Editing an antibody Fv against a Chromohalobacter ComEA protein

The target was a ComEA family DNA-binding protein from Chromohalobacter, possibly a single domain of it.

Target sequence: MSVVESTGSKSAGSECVNINKATLKRLDELPHIGPARAEAVINARPYQGVEGLTRVSGIGPSRLEDIKASGMVCSL

Starting antibody Fv: VH: EVQLVESGPALVKPTQTLTLTCSFSGFSLNSPRTLVSWIRQPPGKALEWLALINLGDKPDYITYSSSLKTRLTISKDTSKSQVVLTMTNMDPVDTATYYCARTTVGKSIRHYYFDLWGRGTLVTVSS VL: QPVLTQPPSASGTPGQRVTISCSGSSSNFGSNGVSWYQQVPGTAPKLLIYGNSNRPSGVPDRFSGSKSATSASLAISGLQSEDEADYYCAARAGSGSNPLVFGGGTKLTVL

Predicted starting complex, target first:
Amino acid sequence: MSVVESTGSKSAGSECVNINKATLKRLDELPHIGPARAEAVINARPYQGVEGLTRVSGIGPSRLEDIKASGMVCSL
Amino acid sequence: EVQLVESGPALVKPTQTLTLTCSFSGFSLNSPRTLVSWIRQPPGKALEWLALINLGDKPDYITYSSSLKTRLTISKDTSKSQVVLTMTNMDPVDTATYYCARTTVGKSIRHYYFDLWGRGTLVTVSS
Amino acid sequence: QPVLTQPPSASGTPGQRVTISCSGSSSNFGSNGVSWYQQVPGTAPKLLIYGNSNRPSGVPDRFSGSKSATSASLAISGLQSEDEADYYCAARAGSGSNPLVFGGGTKLTVL
Repeated sequence: MSVVESTGSKSAGSECVNINKATLKRLDELPHIGPARAEAVINARPYQGVEGLTRVSGIGPSRLEDIKASGMVCSL
Repeated sequence: EVQLVESGPALVKPTQTLTLTCSFSGFSLNSPRTLVSWIRQPPGKALEWLALINLGDKPDYITYSSSLKTRLTISKDTSKSQVVLTMTNMDPVDTATYYCARTTVGKSIRHYYFDLWGRGTLVTVSS
Repeated sequence: QPVLTQPPSASGTPGQRVTISCSGSSSNFGSNGVSWYQQVPGTAPKLLIYGNSNRPSGVPDRFSGSKSATSASLAISGLQSEDEADYYCAARAGSGSNPLVFGGGTKLTVL
């Protein structure tokens, strides 16, 4: 089986969001994360797992559950 | 065409295990913030949410109704575009129409909502 | 299971405005959203309102929603005979693991 090289698509919804590397614009697409909270996510890097997002002001257990349920965050 | 279709037995005897399948088509398994839920409605009564599961080849994200979680198992078969619910130890009070529904997680406002429903399947639990 | 409280019935005449309430607590509402569903007898529910006040494509603008810290309201203006149905709200369950809970439902009769 030959390796099929990616077309380099950058469209939203086709690739997962890496919370340690993603741009502010990509983080802004997550549930409950707007521009200010996306900056706070970047400032609190690195994360060992998605649970670490609760260090960000405004992301409590309930909002974290929604982020996890969204299916948008890469497995770490 | 976007749809969900429930299938399973119309009649189940008390104590048996119910298995229901939700077959869906017409939407991407990778759609952001998209899951599938099971919801039931006893005749003449209110809707009751049962369980949800995420779609696609991602690790499972599953939530069960707290009052029923010991009796429920939800799983997915991505290759068949199916979600399966099992419910153990069925009782006549579990007689209901069972729906599967496409579930969306809110972006800015915290809530889950069901933007597409199957037609439902009536399951009668009787001796 | 606790449900959100809705009046069991409501009625109006064609052309009137009718409101249906959905009562809970700040645990159900507060900053949490509400969705509303219409169920014509013998059919599956259909989404009318999500995110408190948003209408999906195909839902007439005579349906509107609003929310406060402890309750939500569905309004139907210009009432029509086809609006005769059961109406359910759904919102965040209080404490606990359930992502949502439904109201008990309201049977709307068009006189």

The site comprised the target's helix from Ser62 to Ser70, the loop following it, and a neighboring stretch from Asp28 to Ile33. It offered acidic side chains at Glu65 and Asp66, a small nonpolar patch at Ala69, and accessible backbone groups. Numbering ran sequentially along each chain, without an antibody numbering scheme, and residues labeled heavy or light belong to the antibody.

No experimental measurements were involved, so every structure and binding effect here is a computational prediction. Each variant was compared with the template, the best design up to that point.

Variant 1. Heavy Ser108 to Asp, in CDR-H3, was predicted to be tolerated, with no clear change. Serine had only grazed target His32, whereas the aspartate hydrogen-bonded to it through its own backbone. That bond did not use the new carboxylate and brought no evident benefit. The starting design remained the template.

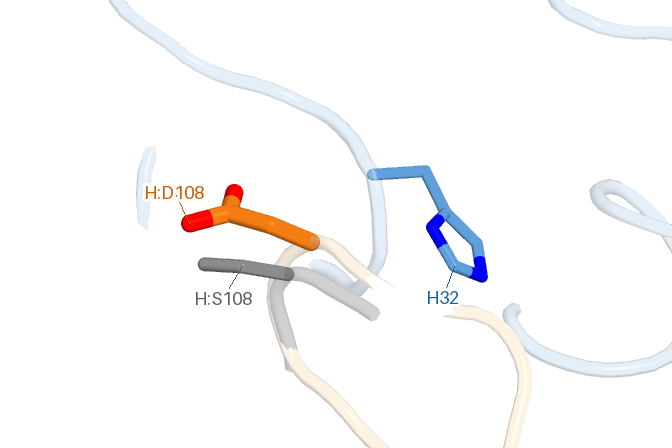
Heavy Ser108 to Asp beside target His32, with the old side chain gray, the new one orange and target residues blue. These views use one predicted model apiece and draw its polar contacts as dashes; the text counts only contacts that most of the models share.

Variant 2. Heavy Arg110 to Tyr, also in CDR-H3, gave a large predicted loss. Arginine had rested against target His32 and Ser62 and formed a salt bridge with Asp66. With tyrosine, the complex could not be modelled reliably. A rigid, neutral ring cannot reproduce that charge pairing, which probably helped anchor the loop. The edit was dropped.

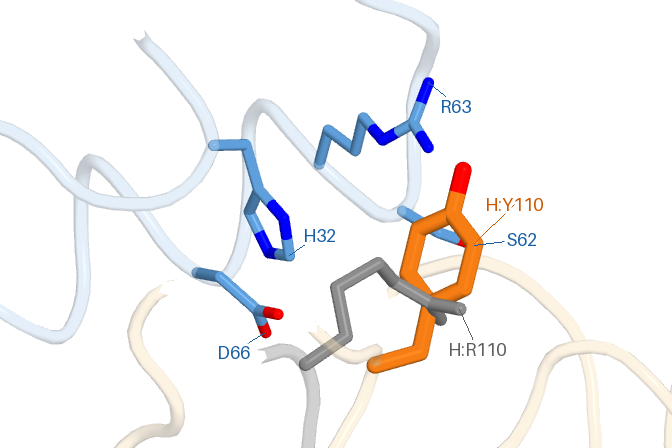
Heavy Arg110 to Tyr with target His32, Ser62, Arg63 and Asp66.

Variant 3. Heavy Tyr61 to Arg and heavy Lys107 to Gln were together predicted to be severely damaging. Tyr61, in CDR-H2, had hydrogen-bonded to target Glu65 and lain against Lys68 and Ala69. Lys107, in CDR-H3, had bonded to the backbone of target Asp28, Leu30 and Ile33, an arrangement well suited to an ammonium group among carbonyl oxygens. No dependable binding orientation emerged. Losing either the ring or the charge could have been responsible, and neither edit was kept.

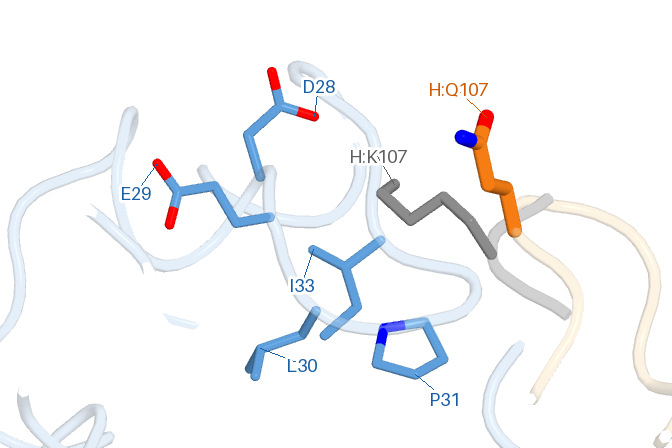
Heavy Lys107 to Gln, overlaid on the template's pose, with target Asp28, Glu29, Leu30, Pro31 and Ile33.

Variant 4. Heavy Arg33 to His with heavy Val105 to Asn was computed to be strongly unfavorable. Arg33, in CDR-H1, had leaned on target Pro31 and Ser70 and shared a backbone hydrogen bond with Ser70. Val105, in CDR-H3, had covered target Asp66 and Ala69. The variant's placement was too uncertain to interpret. A polar amide may suit the Ala69 patch poorly, but the two effects could not be separated. The template stood.

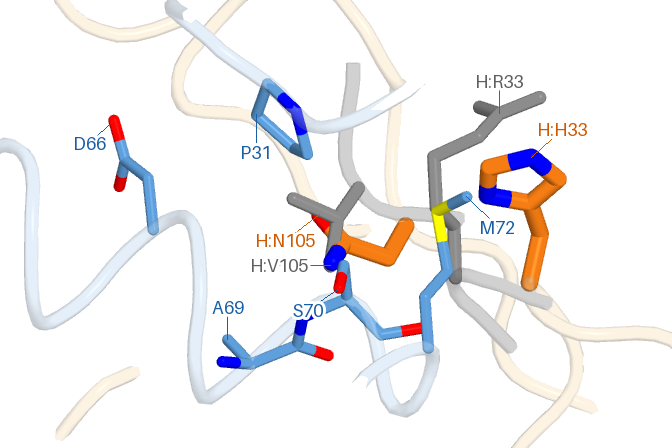
Heavy Arg33 to His and heavy Val105 to Asn with target Pro31, Asp66, Ala69, Ser70 and Met72.

Variant 5. Heavy Asp57 to Ser with light Arg92 to Gln produced a predicted gain. Neither residue at heavy 57, in CDR-H2, touched the target consistently. In CDR-L3, the salt bridge from light Arg92 to target Asp66 gave way to a glancing glutamine contact, while heavy Tyr112 newly packed against Asp66. That bridge was apparently dispensable, although neither edit could be credited alone. Both entered the template.

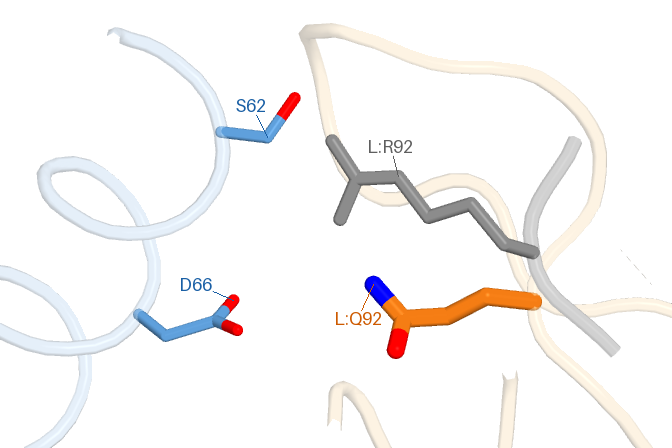
Light Arg92 to Gln with target Ser62 and Asp66.

Variant 6. Heavy Leu29 to Met, in CDR-H1, was predicted to be neutral. Neither hydrophobic side chain made lasting contact with the target. Nearby, heavy Leu35 lost its packing on target Ala69 at no apparent cost. Leucine was retained.

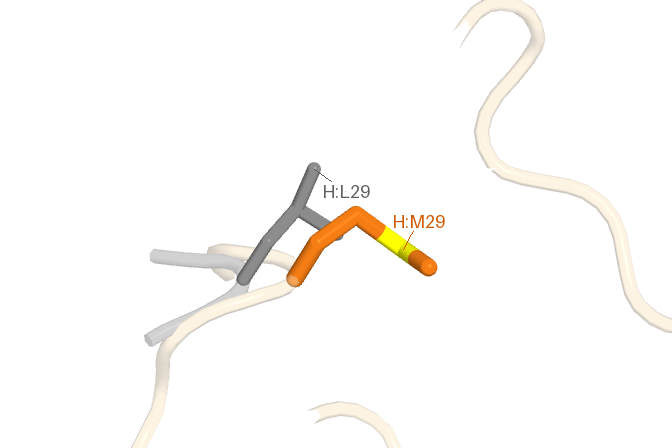
Heavy Leu29 to Met, with no target residue close enough to draw.

Variant 7. Light Gln92 to Leu was computed to be favorable. Glutamine had brushed target Asp66, while leucine had no persistent target contact, and heavy Tyr61 gained packing against target Glu65. Leucine may have helped indirectly by supporting neighboring loops, though the contacts did not establish this. The variant became the template.

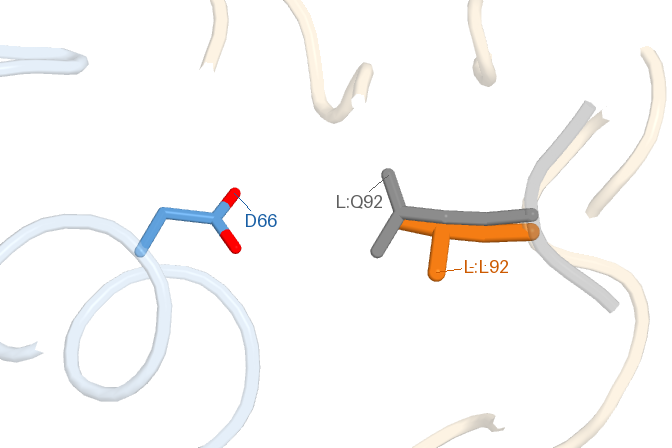
Light Gln92 to Leu near target Asp66.

Variant 8. Pairing heavy Arg33 to Tyr with heavy Arg110 to Tyr led to a large predicted loss. Arg33 had lain against target Pro31 and Ser70, and Arg110 now bonded to the Ser62 backbone as well as bridging to Asp66. The variant had no trustworthy binding arrangement. Since Tyr110 alone had done similar harm in variant 2, little could be learned about Tyr33. Both edits were discarded.

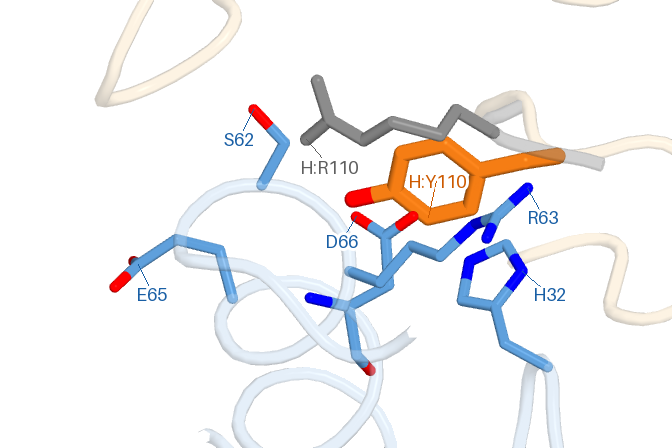
Heavy Arg110 to Tyr, overlaid on the template's pose, with target His32, Ser62, Arg63, Glu65 and Asp66.

Variant 9. Heavy Tyr112 to Asn plus light Gly96 to Asp was predicted to be highly damaging. Tyr112, in CDR-H3, had hydrogen-bonded to target Asp66 and packed on Asp66 and Ala69, while Gly96, in CDR-L3, had skimmed Ser62. Neither replacement stayed in contact with the target. Asparagine probably lacked the ring's reach, and aspartate may have been repelled by the acidic helix face. Their shares were unresolved, and the template was unchanged.

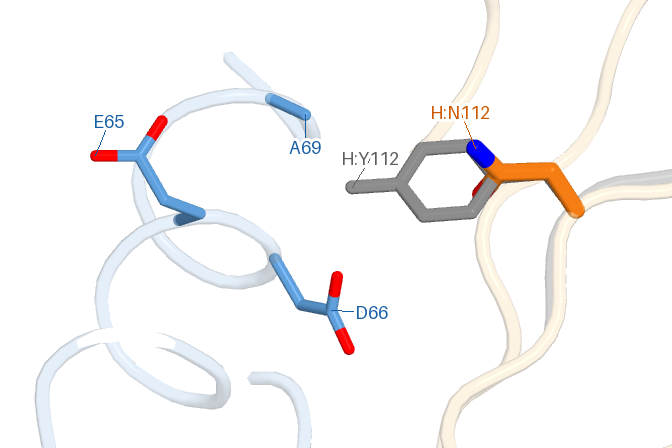
Heavy Tyr112 to Asn with target Glu65, Asp66 and Ala69.

Variant 10. Heavy Arg33 to Leu with heavy Val105 to Gln was computed to be unfavorable. Leucine preserved arginine's contacts with target Pro31 and Ser70 and added Met72. Glutamine traded valine's packing on target Asp66 and Ala69 for packing on Ser70 and hydrogen bonds to the Asp66 and Ser70 backbone. Heavy Asn54, Ser57 and Asp-free position 108 gained hydrogen bonds too, but heavy Arg110 lost its bond to target Ser62. The added bonds may not have repaid the cost of burying polar groups, although either edit could have caused the decline. Neither was adopted.

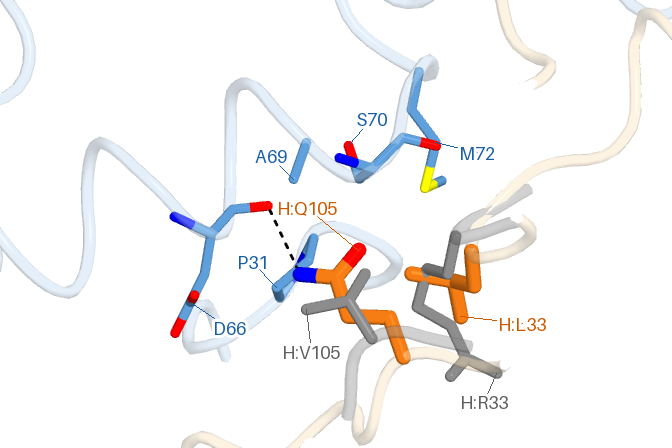
Heavy Val105 to Gln and heavy Arg33 to Leu with target Pro31, Asp66, Ala69, Ser70 and Met72.

Variant 11. A large predicted loss followed heavy Tyr112 to Arg. Tyrosine had combined a hydrogen bond to target Asp66 with packing over Ala69, and with arginine the antibody found no convincing placement. Although a positive charge could in principle pair with Asp66, this position seemed to need an aromatic surface. Tyrosine stayed.

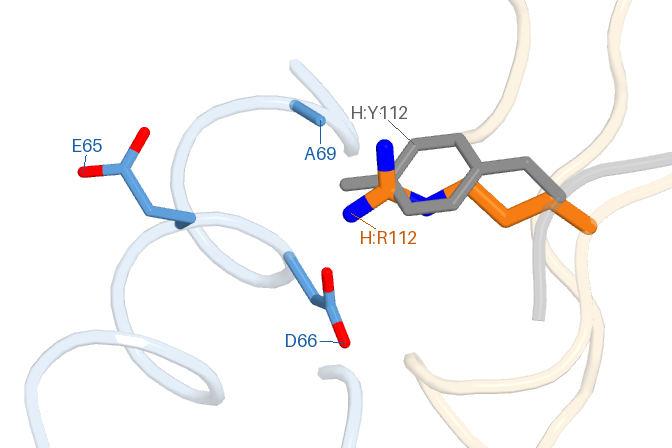
Heavy Tyr112 to Arg, overlaid on the template's pose, with target Glu65, Asp66 and Ala69.

Variant 12. Heavy Tyr112 to Trp was predicted to be tolerated, leaving the design about level. Tryptophan kept the hydrogen bond to target Asp66 and the packing on Ala69, though not the packing on Asp66. Heavy Ser57 gained a backbone bond with target Gly71. Alongside the asparagine and arginine variants, this suggested a preference for a ring bearing a hydrogen-bond donor. The template kept tyrosine.

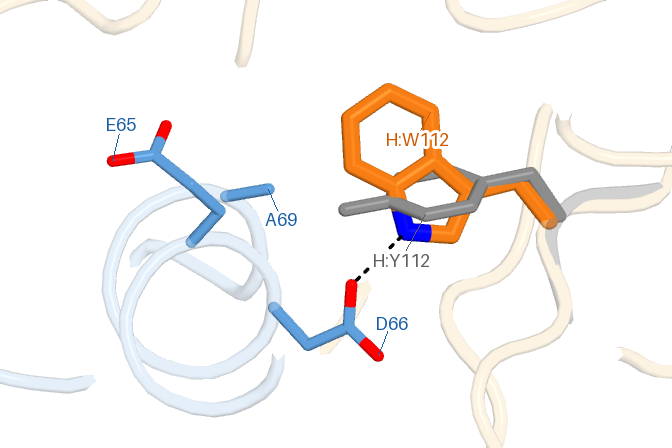
Heavy Tyr112 to Trp with target Glu65, Asp66 and Ala69.

Variant 13. Heavy Ser108 to Asp combined with light Phe29 to Ile was predicted to be advantageous. Heavy 108 only grazed target His32 before and after, and light 29, in CDR-L1, made no steady contact either way. Elsewhere, heavy Asn54 gained a hydrogen bond to the target Lys68 backbone, and heavy Ser57 a backbone bond with Gly71. The effect therefore looked indirect. Asp108 alone had been neutral on an earlier template, but Ile29 was never tested alone, so the source remained uncertain. Both edits were carried forward.

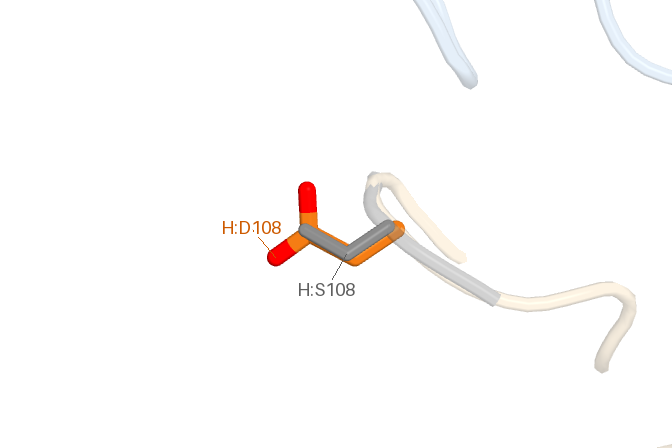
Heavy Ser108 to Asp, with no target residue close enough to draw.

Variant 14. Heavy Pro32 to Val with light Gly96 to Ala resulted in a predicted loss. Valine, in CDR-H1, packed on target Met72 as proline had. Alanine lacked the backbone hydrogen bond that glycine now made to target Ser62. The antibody also shifted on the target, and light Ser97 lost its bond to Glu65. Proline's rigidity or glycine's flexibility may have helped hold the loops in place, so the cause was ambiguous. The pair was set aside.

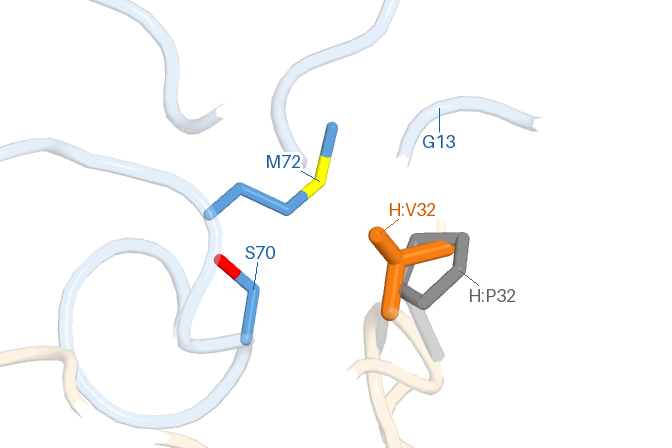
Heavy Pro32 to Val with target Gly13, Ser70 and Met72.

Variant 15. Heavy Arg110 to Asn was computed to be very unfavorable. Without the arginine that had bridged to target Asp66 and bonded to the Ser62 backbone, no reliable complex was obtained. Both a small amide and a large ring had now fared badly here, pointing to a need for arginine's reach and charge. Arg110 remained.

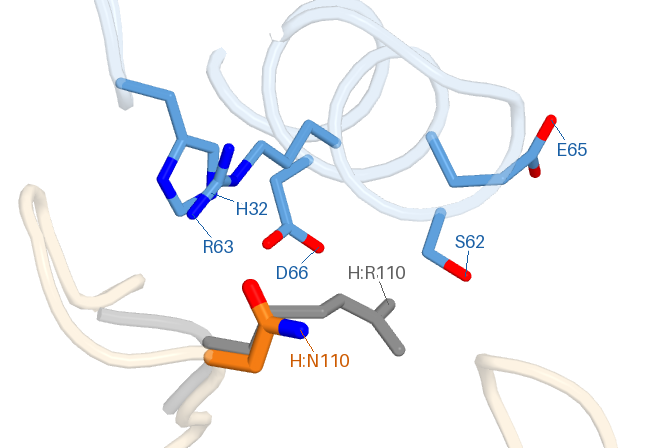
Heavy Arg110 to Asn, overlaid on the template's pose, with target His32, Ser62, Arg63, Glu65 and Asp66.

Variant 16. Heavy His111 to Asp made no appreciable predicted difference. Although flanked in CDR-H3 by the sensitive Arg110 and Tyr112, neither histidine nor aspartate engaged the target steadily, which probably explained the tolerance for a new charge. The edit was not retained.

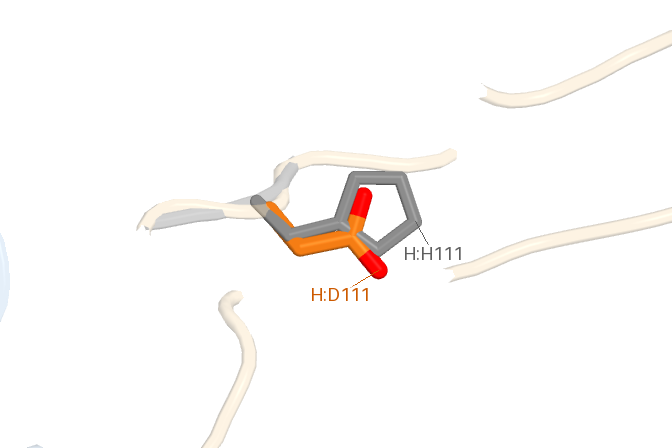
Heavy His111 to Asp, with no target residue close enough to draw.

Variant 17. Heavy Ser57 to Phe brought a predicted gain. Serine had bonded to the target Gly71 backbone through both its hydroxyl and its own backbone. Phenylalanine kept the backbone bond and packed against target Glu15, Cys16 and Met72. Heavy Asn54 added a bond to the target Ala69 backbone, while heavy Leu35 lost contact with Ala69. The ring plausibly covered a partly nonpolar surface that serine and aspartate were too small and polar to use. The edit was kept.

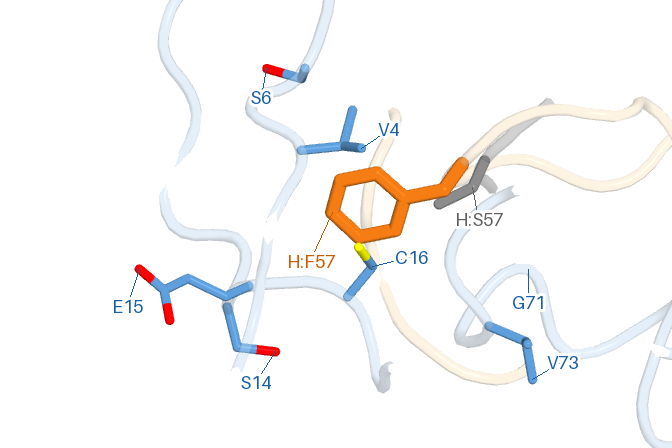
Heavy Ser57 to Phe with target Ser14, Glu15, Cys16, Gly71 and Val73 among the surrounding residues.

Variant 17 was the best design overall, with a large predicted gain over the start and a confidently modelled interface. It carried heavy Asp57 to Phe, heavy Ser108 to Asp, light Phe29 to Ile and light Arg92 to Leu.

Final sequence: VH: EVQLVESGPALVKPTQTLTLTCSFSGFSLNSPRTLVSWIRQPPGKALEWLALINLGFKPDYITYSSSLKTRLTISKDTSKSQVVLTMTNMDPVDTATYYCARTTVGKDIRHYYFDLWGRGTLVTVSS VL: QPVLTQPPSASGTPGQRVTISCSGSSSNIGSNGVSWYQQVPGTAPKLLIYGNSNRPSGVPDRFSGSKSATSASLAISGLQSEDEADYYCAALAGSGSNPLVFGGGTKLTVL

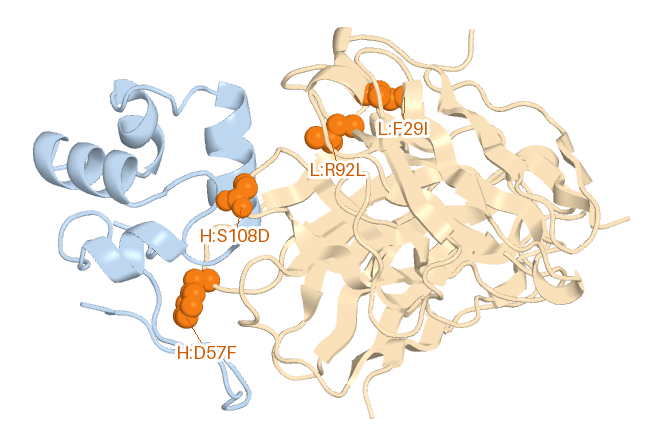
The whole final complex, with the target pale blue, the antibody pale orange and side chains differing from the start as orange spheres.

The predictions favored a binder that met target Asp66 with arginine at heavy 110 and an aromatic hydrogen-bond donor, tyrosine or tryptophan, at heavy 112. They also favored phenylalanine at heavy 57, against target Glu15, Cys16 and Met72, and leucine over glutamine at light 92, where the original salt bridge was not needed.

Other positions were edited only in pairs, so the evidence for them was weaker. The favored designs kept heavy Lys107 against the backbone of target Asp28, Leu30 and Ile33, heavy Tyr61 along target Glu65 to Ala69, and nonpolar heavy Val105 over Ala69. They also kept heavy Pro32 and Arg33 beside target Met72 and Pro31, respectively, and light Gly96 next to target Ser62.

The predictions argued against neutral replacements for heavy Arg110 and nonaromatic ones for heavy Tyr112, and more tentatively against polar amides at heavy 105 or any side chain at light 96. Extra hydrogen bonds alone were not a reliable sign of stronger predicted binding.